# Substitutions in a nanobody against a DUF2249 domain-containing protein

The starting design was a 122-residue nanobody (VHH) that laid its third binding loop, CDR3, along a strand of its target, while CDR1 and CDR2 rested against helices. The target was a DUF2249 domain-containing protein from Pseudomonadota, possibly a single domain of it. All structures and binding effects described here were computed, not measured.

Target sequence: MTAHMNDALAVDKLWQAQDGWHIDVRGLQAPGPMVAIIGLIERPDVGSCVVVHHDREPFFLYPELAERGWRWRLAPAPAGEVRLELSREGSGQ

Starting design: EVQLLESGGGEVQPGGSLRLSCAASGFPLSDYFVSWYRQAPGKQREWVSVITPSGGSYYAESVKGRFTISRDNAKNTLYLQMSSLRAEDTAVYYCTSGEVRVSGTIIIIMYWGQGTLVTVKP

Backbone model:
């Protein structure tokens, strides 16, 4: 009936540090960054803090975070990076 | 097996409307990020819209206010209602679904339909 094509988009880096999981979504086209970040925070073992490394401020992500009980704030980052610190509501911010 | 089948394309006058459909099989649409993309001749594929598992809908700036993404979970079908169509909307429209896998990194696997052609006449 129809031909199907698959593409795979890899997120370069996902790692755990003292301040939580870090995810680097730079280089992904929309909606890849949102899909990856939401996929991470929905895992039951993600904890209460996640750090996102992004190319740009991800305004579409914010309603999706709020819907799931997560807050965000911009954090200092080198030029060319937008860094977000995500936290579960009720975690003391 | 995952299959996505687009339909509803055709020729339309400027200012007209069309509704595209994407019938999905092999997975429930409600569990995934499902998107529309389009590709005009000689151009790169362009993201148009996404609907999230929670029902959030987001649009590229070029179509915001004119296009509406929706899904019917009972029919496992994604829709794109297009209105106020312009010549620059002429493209093949593709339905896509993203699956996230985590194994030391995060991989997004994109499944694509064959596409449906929309032509907005001059």
């Amino acid at each position: 009936m129809t031909a199907h094509m698959n593409d795979a988009l890899a997120v370069d880096k996902l790692w755990q540090a003292q301040d939580g999981w870090h995810i680097d979504v730079r280089g992904l086209q929309a909606p890849g960054p949102m899909v990856a970040i939401i996929g991470l925070i929905e895992r039951p073992d993600v904890g209460s803090c996640v750090v996102v490394h992004h190319d740009r401020e991800p305004f579409f992500l914010y309603p999706e975070l709020a819907e799931r009980g997560w807050r965000w704030r911009l954090a200092p980052a080198p030029a060319g990076e937008v860094r977000l610190e995500l936290s579960r509501e009720g975690s003391g911010q | 097996e995952v299959q996505l089948l687009e339909s509803g394309g055709g020729e339309v006058q400027p200012g007209g409307s069309l509704r595209l459909s994407c019938a999905a099989s092999g997975f429930p649409l409600s569990d995934y990020f499902v998107s529309w993309y389009r590709q005009a001749p000689g151009k790169q594929r362009e993201w148009v819209s996404v609907i999230t598992p929670s029902g959030g809908s987001y649009y590229a700036e070029s179509v915001k206010g004119r296009f509406t993404i929706s899904r019917d979970n009972a029919k496992n079908t994604l829709y794109l209602q297009m209105s106020s169509l312009r010549a620059e909307d002429t493209a093949v429209y593709y339905c896509t679904s993203g699956e996230v896998r985590v194994s030391g990194t995060i991989i997004i696997i994109m499944y694509w339909g064959q596409g449906t052609l929309v032509t907005v006449k001059p």

Residues are numbered sequentially along each chain, not by an antibody scheme, and belong to the binder unless assigned to the target.

In CDR3, Ile106, Ile108 and Met110 paired backbone to backbone with target Val11, Leu9 and Asp7, respectively. Phe33 in CDR1 covered target Met34, Val35 and Ile38, while Thr52, Ser54 and Tyr58 in CDR2 hydrogen-bonded to target Glu64. From the framework, Arg45 formed a salt bridge with target Asp7, and Trp47 lay against target Ala30, Pro31 and Phe60.

Each design was made from, and compared with, the best one so far, called the working design.

## 1. Met110 to Leu

Met110, whose backbone bonded to that of target Asp7, became leucine. This design came out behind in the prediction and was dropped. It could not be placed reliably on the target, so contacts offered no explanation, although side-chain shape may matter in this paired strand.

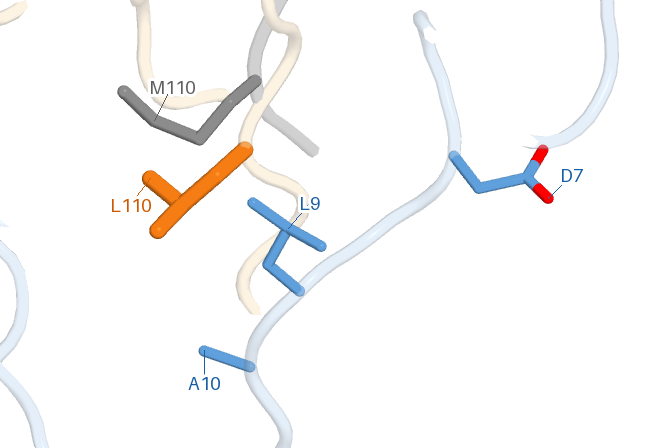
Met110 to Leu beside target Asp7, Leu9 and Ala10, with the old side chain gray, the new one orange and target residues blue. Throughout, dashed lines are the polar contacts of just the one model drawn; the discussion ignores those that don't recur across predictions.

## 2. Ser54 to Asn and Tyr58 to Gly

Both original CDR2 residues hydrogen-bonded to target Glu64, and Tyr58 also lay against target Met34 and Phe60. With asparagine and glycine in their places, the nanobody was predicted to bind worse, and the starting design stayed. No dependable binding arrangement emerged. Removing the ring plausibly cost hydrophobic contact, but the substitutions were not tested separately.

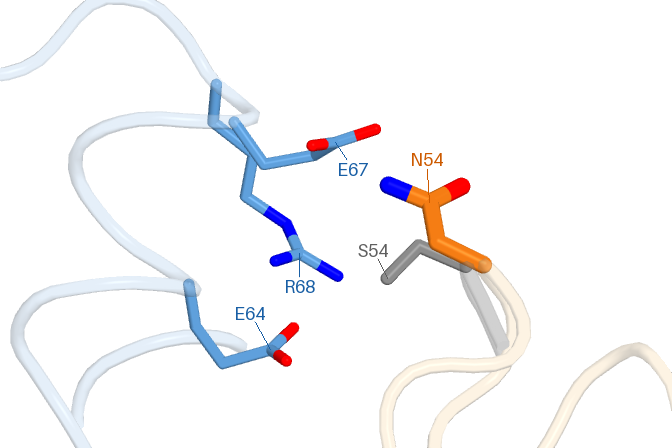
Ser54 to Asn, laid onto the earlier design's pose, near target Glu64, Glu67 and Arg68.

## 3. Thr105 to Ser and Ile106 to Val

Two CDR3 neighbors each lost a methyl group. Thr105 had hydrogen-bonded to the backbone of target Val11, and Ile106 had nestled among target Val11, Leu14, Ile23, Ala36 and Leu40. The modelled interface improved, and both substitutions entered the working design.

Val106 kept the strand pairing and contact with target Val11, Ile23 and Ala36, whereas Ser105 only grazed the surface. Val100, Val102 and Ile108 gained contact with target Gly39, Leu40 and Leu9, respectively, although framework Tyr37 and Trp112 lost hydrogen bonds. Together, the smaller side chains may have let CDR3 settle closer.

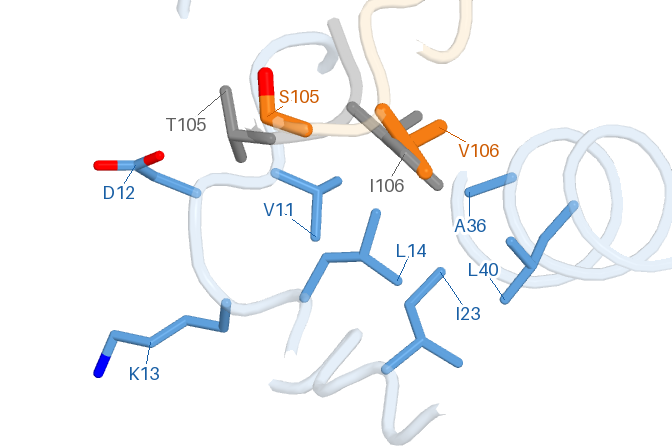
Thr105 to Ser and Ile106 to Val among target Val11, Asp12, Leu14, Ile23, Ala36 and Leu40.

## 4. Gly104 to Thr

Threonine replaced Gly104, a CDR3 residue that just brushed target Leu14. Predicted binding was about the same, so glycine stayed. Thr104 made the same marginal contact, Tyr111 reached target Ala3, and Val106 lost touch with target Ile23. The added side chain probably found little to engage.

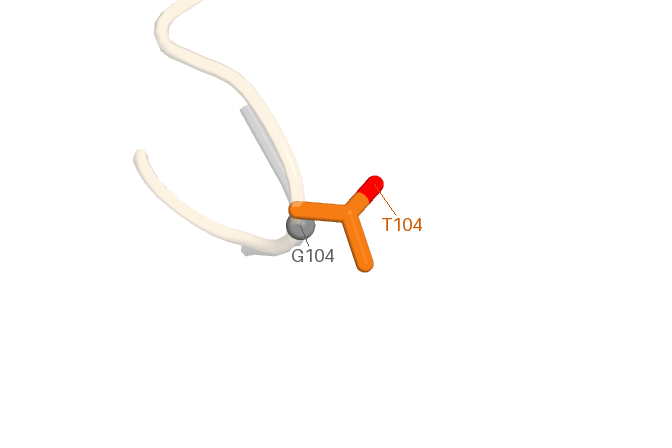
Gly104 to Thr, with no target residue close enough to be drawn.

## 5. Ile109 to Thr

Ile109, in the CDR3 strand, had only glancing contact with target Ala3. The threonine version outperformed the working design in silico and replaced it.

Thr109 lightly touched target Asp7 and Ala8. Tyr111 gained contact with target Asn6 and Trp112 recovered its hydrogen bond to target Asp7, while contacts with target Ile23 and Gly32 lapsed. Threonine keeps the strand-favoring beta branch of isoleucine, and its hydroxyl may suit this polar neighborhood better.

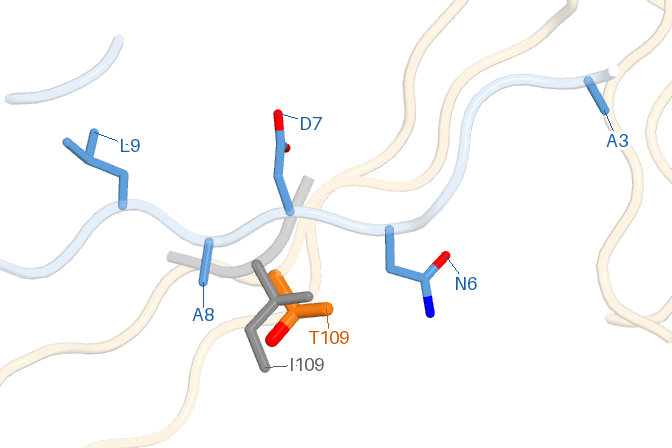
Ile109 to Thr near target Ala3, Asn6, Asp7, Ala8 and Leu9.

## 6. Thr52 to Ser

In CDR2, Thr52 both pressed against and hydrogen-bonded to target Glu64. Serine came out ahead in the prediction and was carried forward. It kept the hydrogen bond without the packing, and Ser54 gained contact with target Glu67. The hydroxyl appeared to be the useful part, with the methyl group perhaps crowding the loop.

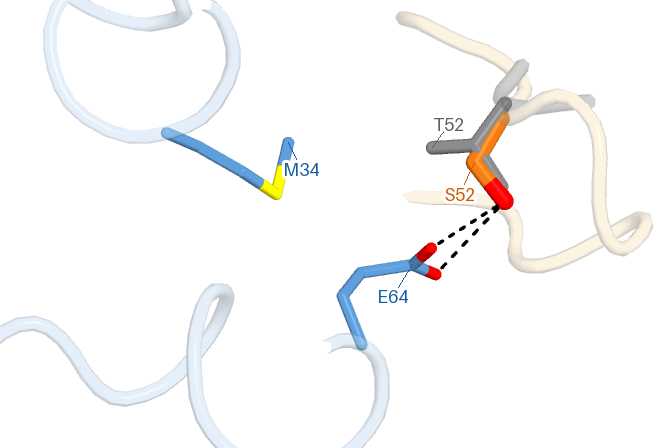
Thr52 to Ser beside target Met34 and Glu64.

## 7. Ser103 to Gly

Ser103 in CDR3, which had no consistent contact with the target, became glycine. The prediction hardly moved, and the substitution was not kept. Gly103 skimmed target Leu14 and Arg43, while Val100 lost contact with target Gly39. The serine side chain evidently contributed little.

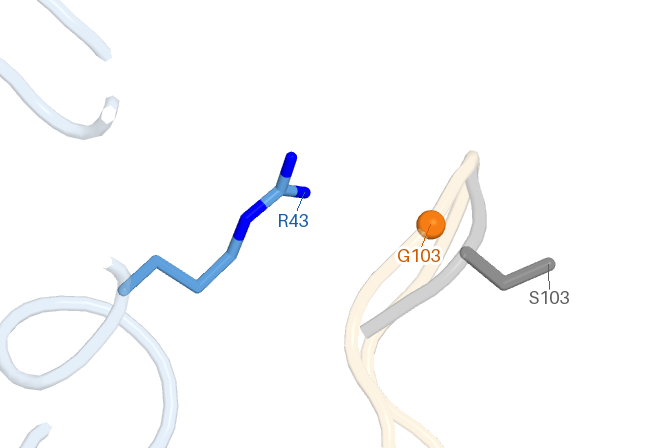
Ser103 to Gly near target Arg43.

## 8. Ser105 to Tyr and Met110 to Asn

Ser105 had sat loosely by target Val11, Asp12 and Leu14, while Met110 had paired with and leaned on target Asp7. With tyrosine and asparagine at these CDR3 positions, the modelled interface deteriorated sharply, and neither was retained.

Tyr105 rested on target Val11, but Asn110 lost the backbone bond to target Asp7, and Trp112 lost its hydrogen bond to the same residue. Asparagine, a poor strand former, may have loosened this end of the pairing, though tyrosine could also have contributed.

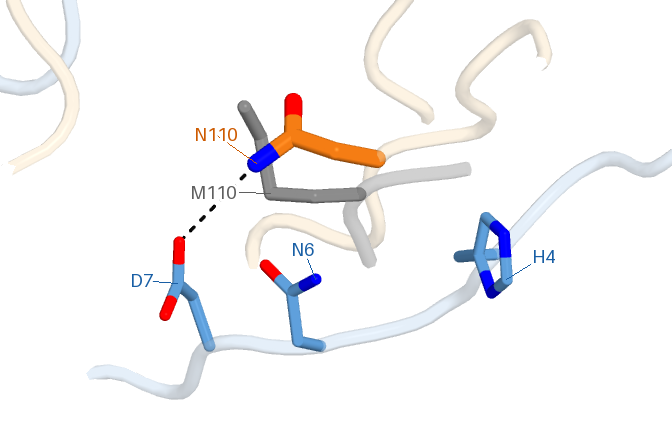
Met110 to Asn near target His4, Asn6 and Asp7.

## 9. Tyr59 to Leu and Gly104 to His

Tyr59 in CDR2 and Gly104 in CDR3 had only skirted target Phe60 and Leu14, respectively. The design carrying leucine and histidine finished about level in silico and was set aside. Both new side chains remained peripheral, which probably explains the tolerance, although Val100 lost target Gly39 and Trp112 lost a backbone bond with target Met5.

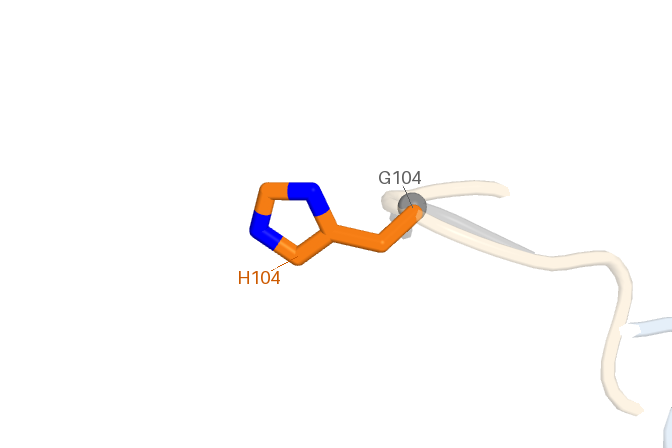
Gly104 to His, with no target residue near enough to appear.

## 10. Tyr58 to Phe

This substitution removed only the hydroxyl of Tyr58, which lay against target Met34, Phe60 and Glu64 and hydrogen-bonded to the last. The design was predicted to bind far worse, and tyrosine stayed. Its position on the target was too uncertain to read contacts from. The hydroxyl's bond to the glutamate was therefore a likely, but unconfirmed, anchor for CDR2.

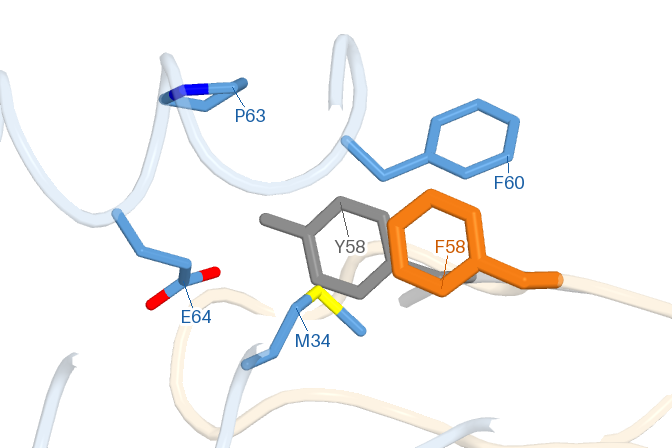
Tyr58 to Phe with target Met34, Phe60, Pro63 and Glu64.

## 11. Phe33 to Tyr and Tyr59 to Phe

Phe33, covering target Met34, Val35 and Ile38, gained a hydroxyl, while Tyr59, at the fringe of target Phe60, lost one. The pair underperformed in silico and was discarded.

Tyr33 kept the hydrophobic contacts and added hydrogen bonds to target Glu64 and Arg68, and Phe59 remained marginal. Ser54, however, switched its hydrogen bond from target Glu64 to target Glu67. The new hydroxyl may have disturbed an existing polar network, although its effect was not isolated.

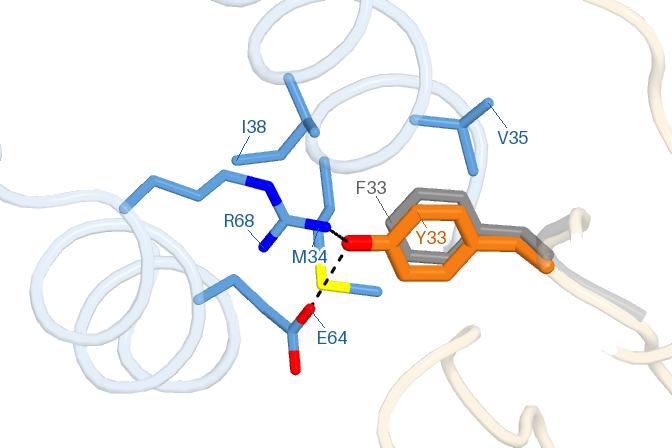
Phe33 to Tyr among target Met34, Val35, Ile38, Glu64 and Arg68.

## 12. Gly104 to Thr

Gly104, still at the edge of target Leu14, was changed to threonine again, now with Ser52 and Thr109 present. The modelled interface was neither clearly better nor worse, and the working design stood. Thr104 only brushed target Asp12 and Leu14, again suggesting a permissive position.

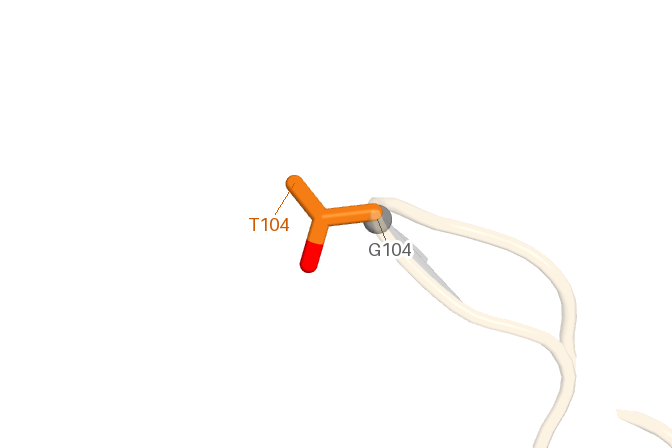
Gly104 to Thr, with no target residue within drawing distance.

## 13. Ser54 to His and Val102 to Asp

Ser54 had hydrogen-bonded to target Glu64 and touched target Glu67. Val102 in CDR3 had rested on target Leu40 and Arg43, with a backbone hydrogen bond to the arginine. With histidine and aspartate, the design came out far behind in the prediction and was dropped.

His54 kept both partners. Asp102 formed a salt bridge with target Arg43 but lost the backbone bond and contact with target Leu40, and Trp112 no longer bonded to target Asp7. The salt bridge may not have repaid the cost of placing charge on a hydrophobic patch, or histidine may have crowded CDR2.

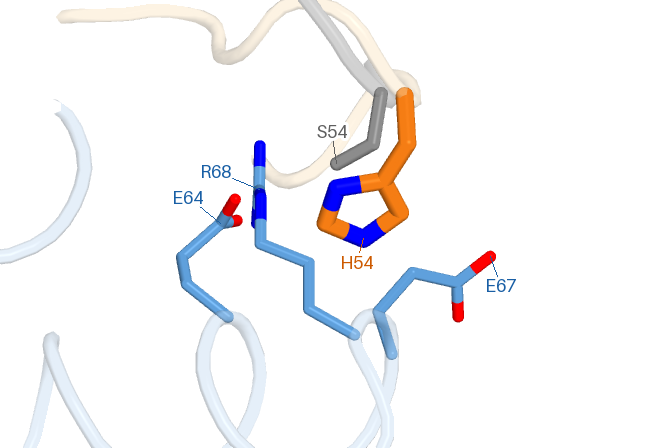
Ser54 to His beside target Glu64, Glu67 and Arg68.

## 14. Ile108 to Val

Ile108 paired with target Leu9 and set its side chain between that residue and target Val35 and Ala36. Shortened to valine, it gave a design predicted to bind worse, so isoleucine stayed.

Val108 held only target Val35, and the backbone bonds from positions 108 and 110 both disappeared. Despite some new contacts elsewhere, valine seemed too short to bridge the target's strand and helix.

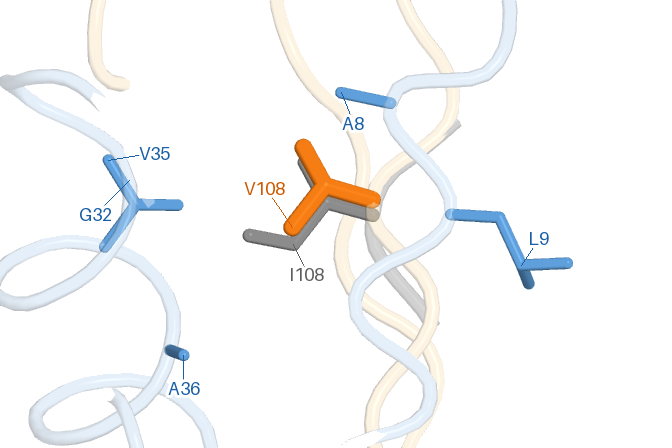
Ile108 to Val among target Ala8, Leu9, Gly32, Val35 and Ala36.

## 15. Ile108 to Phe and Tyr111 to Phe

Phenylalanine replaced both Ile108, wedged among target Leu9, Val35 and Ala36, and Tyr111, which lay on target His4 and Asn6 at the end of CDR3. This design underperformed by a wide margin in silico and was not kept.

Phe108 preserved its backbone bond, but its side chain met only target Val35. Phe111 made faint contact, and Met110 lost its pairing with target Asp7. A rigid ring may fit poorly at position 108, though the change at 111 could share responsibility.

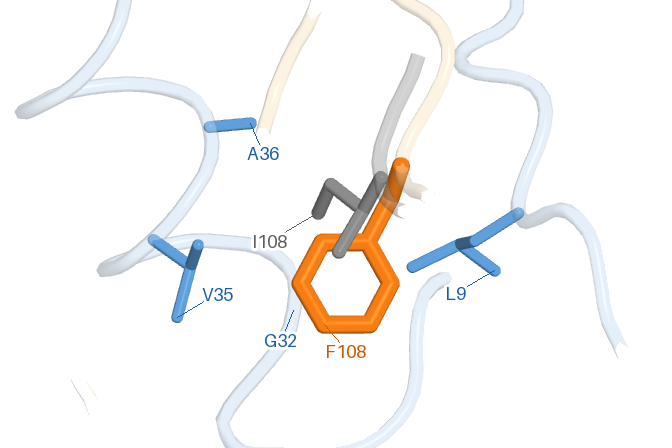
Ile108 to Phe among target Leu9, Gly32, Val35 and Ala36.

## 16. Gly98 to Asp and Met110 to Ile

Gly98, near the start of CDR3, had no lasting target contact, while Met110 paired with and touched target Asp7. With aspartate and isoleucine, the nanobody was predicted to bind better and became the working design.

Asp98 reached target Val35, and Ile110 kept the backbone bond. Ile107 and Thr109 gained contact with target Ala10 and Asn6, respectively. Beta-branched isoleucine may support the strand in a way that leucine and asparagine do not, but neither substitution can be credited alone, and the contacts showed no role for the aspartate's charge.

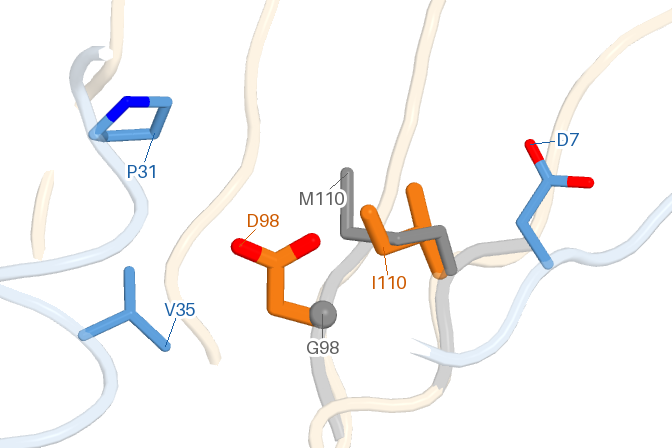
Gly98 to Asp and Met110 to Ile near target Asp7, Pro31 and Val35.

## 17. Val50 to Asp and Tyr111 to Gln

Val50 in CDR2 had sat against target Pro31, and Tyr111 against target Asn6. With aspartate and glutamine, the modelled interface deteriorated greatly, leaving the working design unchanged. No trustworthy placement was obtained. Burying a charge against proline is a plausible cause, but the loss of the tyrosine ring may also have mattered.

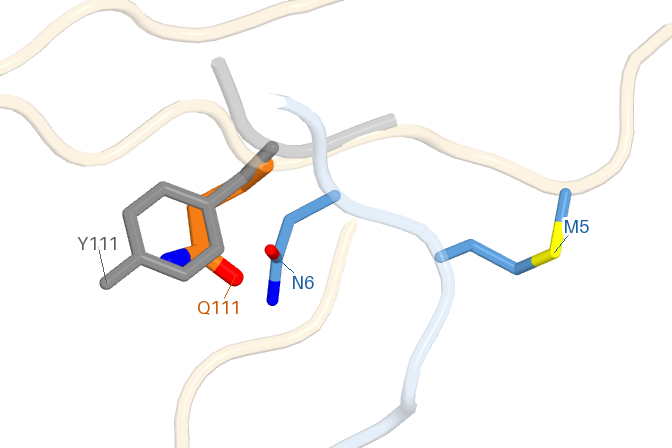
Tyr111 to Gln, laid onto the earlier design's pose, near target Met5 and Asn6.

## The final design and what the target favors

Design 16 was the best overall and came out far ahead of the starting design in the prediction. It carried Thr52 to Ser, Gly98 to Asp, Thr105 to Ser, Ile106 to Val, Ile109 to Thr and Met110 to Ile, and its interface was modelled with confidence.

Final design: EVQLLESGGGEVQPGGSLRLSCAASGFPLSDYFVSWYRQAPGKQREWVSVISPSGGSYYAESVKGRFTISRDNAKNTLYLQMSSLRAEDTAVYYCTSDEVRVSGSVIITIYWGQGTLVTVKP

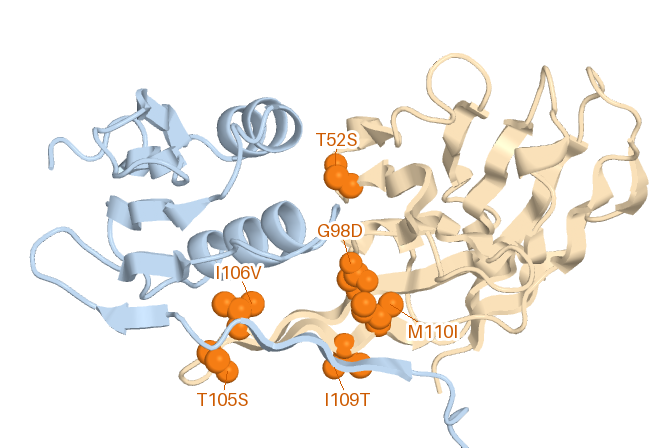
The whole final complex, with the target pale blue, the binder pale orange and side chains that differ from the start as orange spheres.

The predictions favor a CDR3 strand paired with target Asp7, Leu9 and Val11 and built from beta-branched residues: compact Val106, Ile108 reaching across to the helix, polar Thr109 and Ile110. Position 108 appears sensitive to size, since designs with a smaller or a larger side chain fell behind, as did those with leucine or asparagine at 110.

Around target Glu64, they favor small hydroxyl-bearing side chains at 52 and 54 and a tyrosine, hydroxyl intact, at 58. Hydrophobic Phe33, Trp47, Val50 and Val102 cover nonpolar patches, while Arg45 and Trp112 give target Asp7 polar partners. Positions 103 and 104 tolerated the changes tried without benefit. On the less certain evidence of paired substitutions, the predictions argue against acidic residues at 50 or 102, larger side chains at 54 and an added hydroxyl at 33, even where a new salt bridge or hydrogen bond forms.